Editing a nanobody against a PqqD family protein

The target is a PqqD family protein from the PVC group, or possibly one domain of it: MRGRYFVTEKDPRYRRAASAVKRSVAGEVFLVPVTNGVADVMSLYVLNPTAEVIWDLLEEPRSLNEICEHIRQVTGEAGAHVREDCCNFLNQLEELGLVERA

Our starting nanobody, numbered sequentially along its chain, is: EVQLQASGGGLVQAGGSLRLSCAASRSIEDFIVMGWYRQAPGKQRELVASILSRGNTIYPDSVKGRFAISRDNAENTVYLQMNSLKPEDTAVYYCNTLLRSGETFWGQGTQVTVSS

A model of the two together, with the target as the first chain:
Amino acid sequence: MRGRYFVTEKDPRYRRAASAVKRSVAGEVFLVPVTNGVADVMSLYVLNPTAEVIWDLLEEPRSLNEICEHIRQVTGEAGAHVREDCCNFLNQLEELGLVERA
Amino acid sequence: EVQLQASGGGLVQAGGSLRLSCAASRSIEDFIVMGWYRQAPGKQRELVASILSRGNTIYPDSVKGRFAISRDNAENTVYLQMNSLKPEDTAVYYCNTLLRSGETFWGQGTQVTVSS
């Protein structure tokens, strides 16, 4: 039985699935999940600049194409790797329960 | 709904310095990113510097080490300090911002001319 393969990628939409606060400590930026107003400091997620912008954009639901367009502008990168990097970060946030498909 | 005013351009000798300012009509704390871009005649507009809400900065290799972006939230202003200027830095410089709404706003350009 043949497995599936991608012919074209869809434009999935994402939204935040949990509350978190950004912290900046010693030049590092990270997310700290918040439950009932209490920060869970045992679950810190470091944000590189691209990841920080993606998180901020997801204050409202966004499609992958919208996110990538903004990331290209903000970073000045025009290559195809931008979409791959955005996908990788969004998948990581999904696995952590911070982001979900909308 | 956001007005950006870029200023500080001018004529400068190679090796010289200029400081550009970009004043926003409202608090910049709401902005995800503020950035400086430039466009020389016949070329595409290119990123010069970005600064994120928590102070992370992004520079292309062409200006890294020579240019510094900074922000002053109290003055709703972002600055671009340009040092060691070269004739190839001659361009119209624009600032912009990305809001949490996903909207982008651009300022009017300011001309920078670097003589050899």

Every structure and every change in binding that follows is a computational prediction, and none has been checked by experiment.

We begin with G102E in the nanobody's CDR3, and it is predicted to be very harmful. In the starting design, our current lead, the backbone of G102 makes a hydrogen bond to the target's H70. With glutamate there, the nanobody cannot be placed on the target with confidence, so we have no new contacts to inspect. A long, charged side chain may simply be hard to fit where the loop's backbone comes so close to the target.

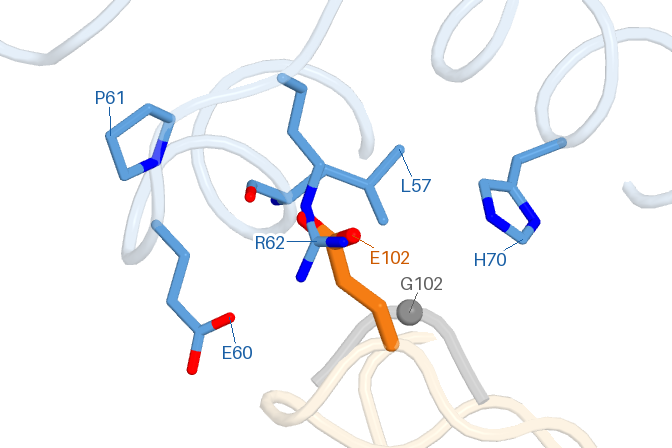
G102E is overlaid on the earlier pose near target residues L57, R62 and H70, with the old residue in gray, the new one in orange and the target's residues in blue. Here and below, any dashes link polar atoms that lie close in one sampled model; some don't hold up in repeat predictions, and the text doesn't count them.

The next candidate, L98F, is predicted to destabilize the complex severely. L98, also in CDR3, rests against the target's L57 and H70, and the phenylalanine version has no reliable binding arrangement. Both side chains are hydrophobic, so we can infer that being greasy is not enough here. A broad, rigid ring probably needs room that this spot does not offer.

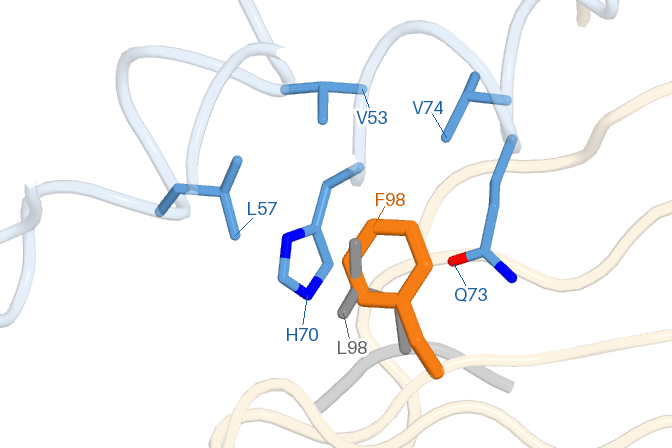
L98F is shown among target residues V53, L57, H70 and V74.

For R100S, the predicted effect is strongly negative. The nanobody's R100 forms salt bridges with the target's D56 and E59 and a backbone hydrogen bond to its R62, though it also lies near the target's positive R16 and K22. Once it becomes serine, the placement of the nanobody is uncertain. Serine has neither the reach nor the charge to complement the acidic patch, which plausibly outweighs any relief from like charges.

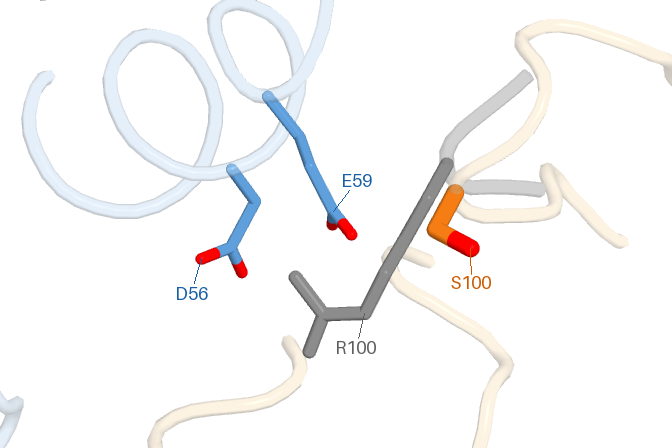
R100S is laid onto the earlier pose beside the target's D56 and E59.

Now we move to CDR2 with N56S, which is expected to enhance affinity. N56 lies against the target's P49 and hydrogen-bonds to its E52, whereas the shorter serine only grazes them. Notice that contact is lost, so the contacts do not explain the gain. One possibility is that the asparagine's bond does not repay the cost of fixing that side chain and stripping its water. We carry N56S forward in the current lead.

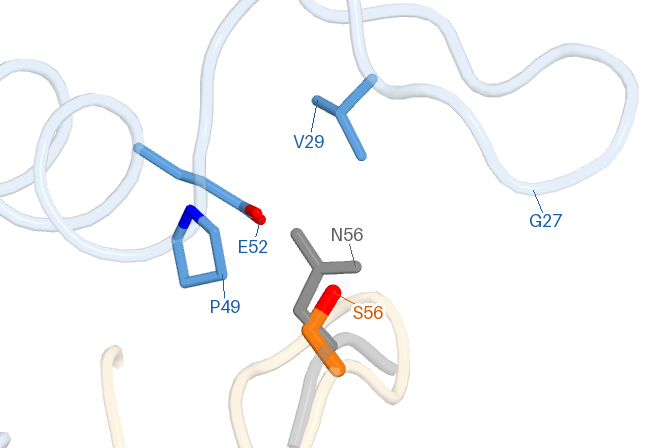
N56S appears with target residues V29, P49 and E52.

Back in CDR3, L98N is expected to reduce affinity sharply. Leucine's contact with the target's L57 and H70 gives way to a complex too uncertain to interpret. Asparagine is close to leucine in size, but it is polar. Taken with the phenylalanine result, this suggests that the position needs both a nonpolar surface and a suitable shape.

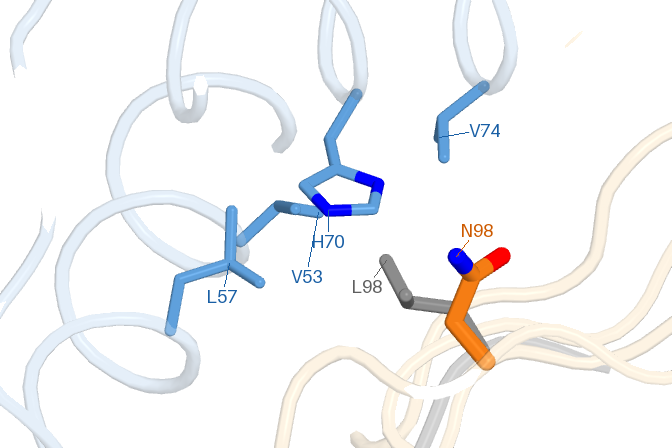
L98N is superimposed on the earlier pose, with the target's V53, L57, H70 and V74.

Take N96D, at the base of the same loop: it is predicted to be highly harmful. N96 only brushes the target's Q73, and the aspartate makes a hydrogen bond to it. That new bond cannot account for the outcome. Perhaps a negative charge is costly in a partly sheltered position with only a neutral partner. Either way, an added hydrogen bond does not guarantee a better design.

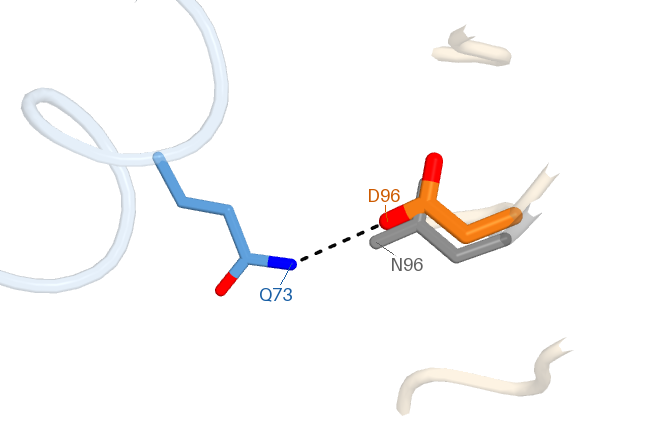
N96D is drawn next to the target's Q73.

The CDR2 edit I58L is predicted to destabilize the complex greatly. I58 nestles against the target's P49 and T75, and with leucine no trustworthy arrangement emerges. These side chains are isomers, differing in where they branch. The likely lesson is that isoleucine's particular shape matters, either for meeting the target or for supporting the nanobody's own strand.

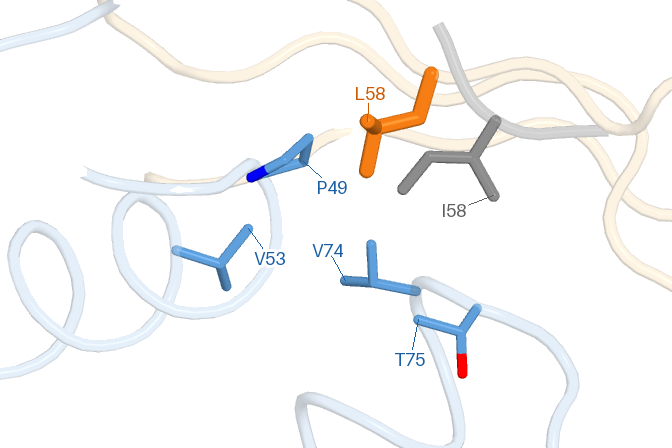
I58L is seen with target residues P49, V53, V74 and T75.

With S101A in CDR3, the predicted effect is large and negative. S101 hydrogen-bonds to the target's R62 through the backbone, which alanine could do in principle, yet this candidate cannot be positioned reliably. The contact alone leaves that unexplained. The serine hydroxyl may help the loop hold its shape.

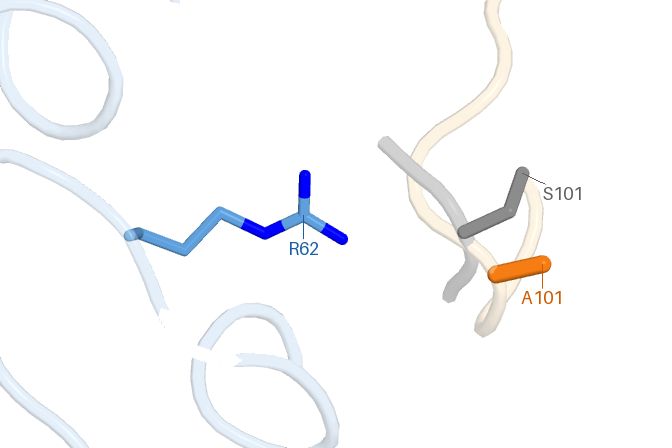
S101A is overlaid on the earlier pose by the target's R62.

At the same position, S101D is predicted to be very harmful too. You might expect aspartate to pair with the target's R62, serine's backbone partner, but we get no dependable complex in which to see such a pair. Since both a small nonpolar residue and an acidic one fare poorly, this turn seems to prefer serine's small, neutral, polar side chain.

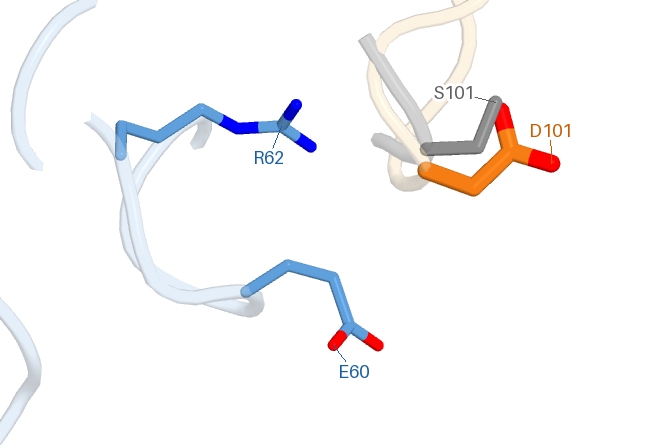
S101D is set onto the earlier pose near the target's E60 and R62.

Over in CDR1, V33A is predicted to stabilize the complex. Alanine keeps the contact that valine has with the target's V74, and the differences appear elsewhere. The nanobody's S50 now leans on that same V74, its S53 gains a hydrogen bond to the target's D56, and its R54 meets the target's S24, while its L98 loses touch with the target's L57. A reasonable reading is that the smaller side chain lets CDR2 settle more closely. V33A joins N56S in the current lead.

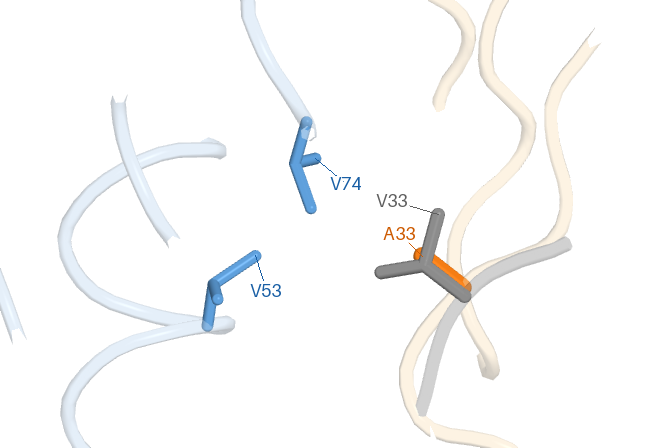
V33A is shown with the target's V53 and V74.

Our next candidate carries R54S in CDR2, an edit predicted to be helpful. R54 lies against the target's K22 and S24 and hydrogen-bonds to the backbone of that lysine, which puts positive charges close together. Serine instead touches the target's V29 and bonds to its E52 through both backbone and side chain. The gain probably reflects less repulsion, a better polar fit, or both. The current lead becomes V33A/R54S/N56S.

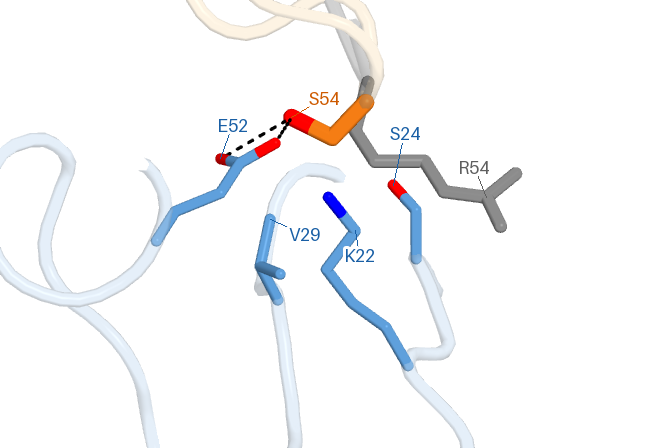
R54S appears among target residues K22, S24, V29 and E52.

T104H, toward the end of CDR3, is expected to reduce affinity by a wide margin. In the current lead, T104 hydrogen-bonds to the target's Q73. With histidine, the binding geometry is left in doubt. Histidine can make hydrogen bonds too, so the bulk of its ring is the more likely difficulty.

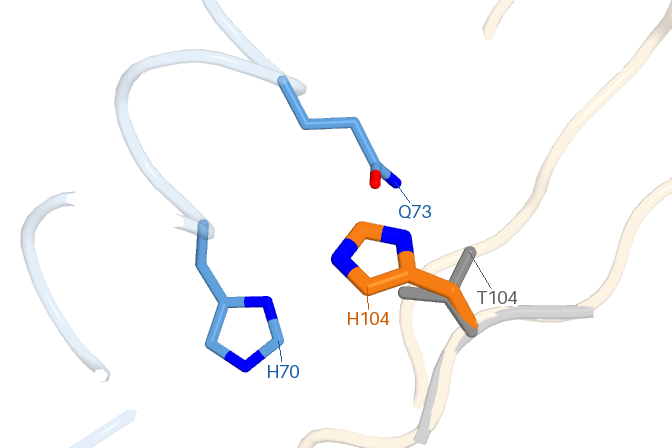
T104H is laid over the earlier pose beside the target's H70 and Q73.

Returning to CDR2, we find that I58D has a strongly negative predicted effect. Isoleucine covers the target's P49 and T75, and the aspartate version yields no convincing placement. A carboxylate is a poor partner for a proline ring or a threonine methyl group. Together with I58L, this points to a site that wants hydrophobic contact of a particular shape.

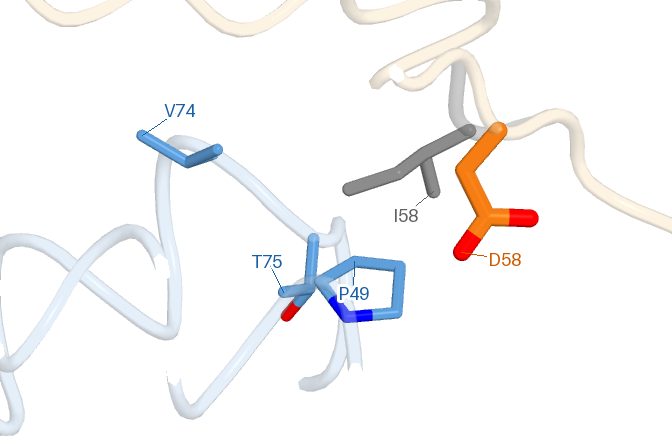
I58D is superimposed on the earlier pose, with target residues P49, V74 and T75.

Now consider G102Y, which is predicted to destabilize the complex substantially. Tyrosine keeps glycine's backbone hydrogen bond to the target's H70, and its side chain lies against both that histidine and the target's R62. Next door, however, the nanobody's S101 loses its backbone bond to R62. The ring seems to win its contacts by disturbing the loop, which fits the idea from G102E that large side chains are unwelcome here.

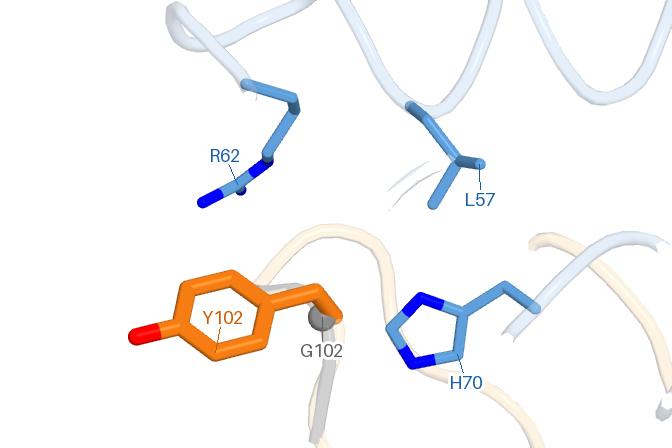
G102Y is drawn with the target's L57, R62 and H70.

G102S is predicted to be harmless, leaving the design about level with the current lead. The backbone bond to the target's H70 survives, and serine adds contact with that residue and a hydrogen bond to the target's R62. So a small side chain appears to fit, but its extra contacts bring no clear advantage. We keep glycine.

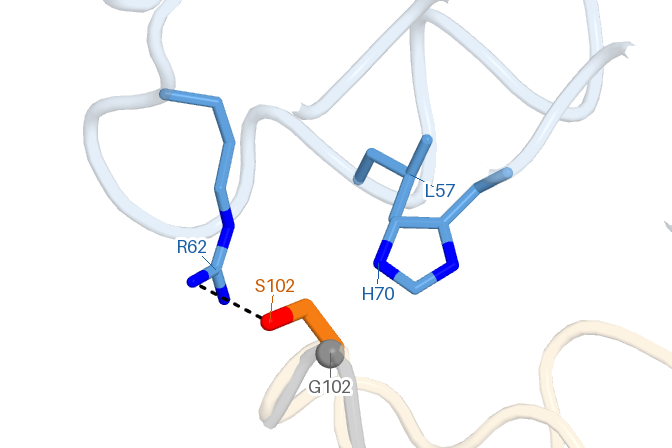
G102S is seen beside target residues L57, R62 and H70.

For R100K, the predicted effect is neutral. Arginine's salt bridges to the target's D56 and E59 disappear, but so does its close approach to the target's K22. Lysine lies along E59 and preserves the backbone bond to the target's R62. Recalling R100S, we can infer that a long, positive side chain matters more than those exact salt bridges. The current lead retains arginine.

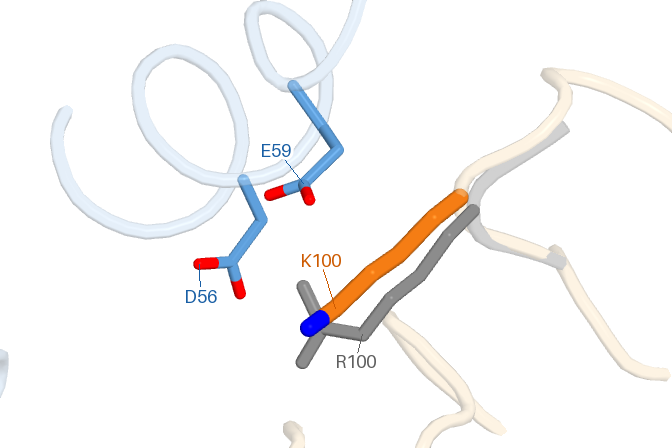
R100K is shown with the target's D56 and E59.

T104D is expected to leave affinity essentially unchanged. Threonine's hydrogen bond to the target's Q73 dwindles to a glancing contact with aspartate, while the nanobody's N96 picks up a bond to Q73, perhaps in compensation. Threonine's own bond thus looks dispensable, which supports size as the trouble with histidine. This edit is not carried forward.

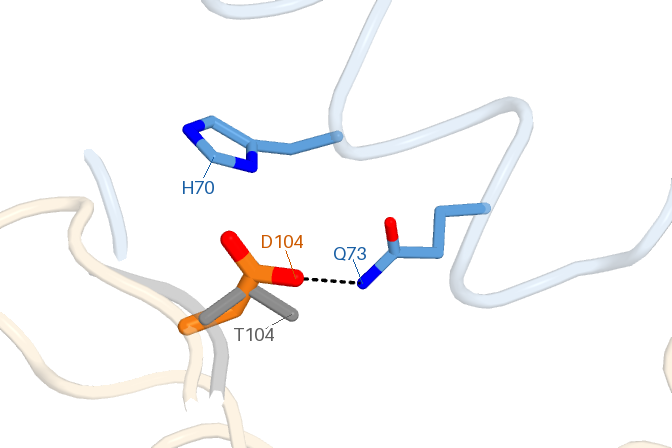
T104D appears near target residues H70 and Q73.

The best design overall is V33A/R54S/N56S, and it is predicted to bind far better than the starting nanobody. Here is its sequence: EVQLQASGGGLVQAGGSLRLSCAASRSIEDFIAMGWYRQAPGKQRELVASILSSGSTIYPDSVKGRFAISRDNAENTVYLQMNSLKPEDTAVYYCNTLLRSGETFWGQGTQVTVSS

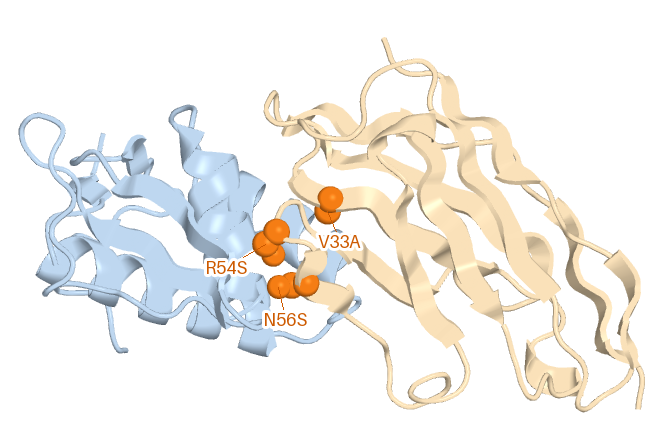
The whole final complex is shown with the target in pale blue, the nanobody in pale orange and the side chains that differ from the start as orange spheres.

So what does this target want from a binder? The predictions favor closely fitted aliphatic side chains against its helices. That means isoleucine at nanobody position 58, over the target's P49 and T75, and leucine at 98, against the target's H70. The nanobody's I32 and L52 cover the area around the target's V53, and its Y37, L47 and S50 hold the target's stretch from Q73 to G76, although no candidate tests those positions.

Around that core, the predictions favor small residues on the nanobody: alanine at 33 against the target's V74, and serine at 54 and 56. In the modelled complex, the nanobody's S53 and S54 supply hydrogen bonds to the target's E52, and S53 also reaches its K22 and D56. In CDR3, the preference is for arginine or lysine at 100 by the target's E59, serine at 101, and glycine or serine at 102, with the backbone bonds to the target's R62 and H70 intact. Near the target's Q73, neutral asparagine suits position 96, and a compact threonine or aspartate suits 104.

What the predictions tell us to avoid in the binder is bulk at 102 or 104, a change of shape or polarity at 58 or 98, a short neutral residue at 100, alanine at 101, and aspartate at 96 or 101. On this surface, they favor side chains that fit over side chains that merely add contacts.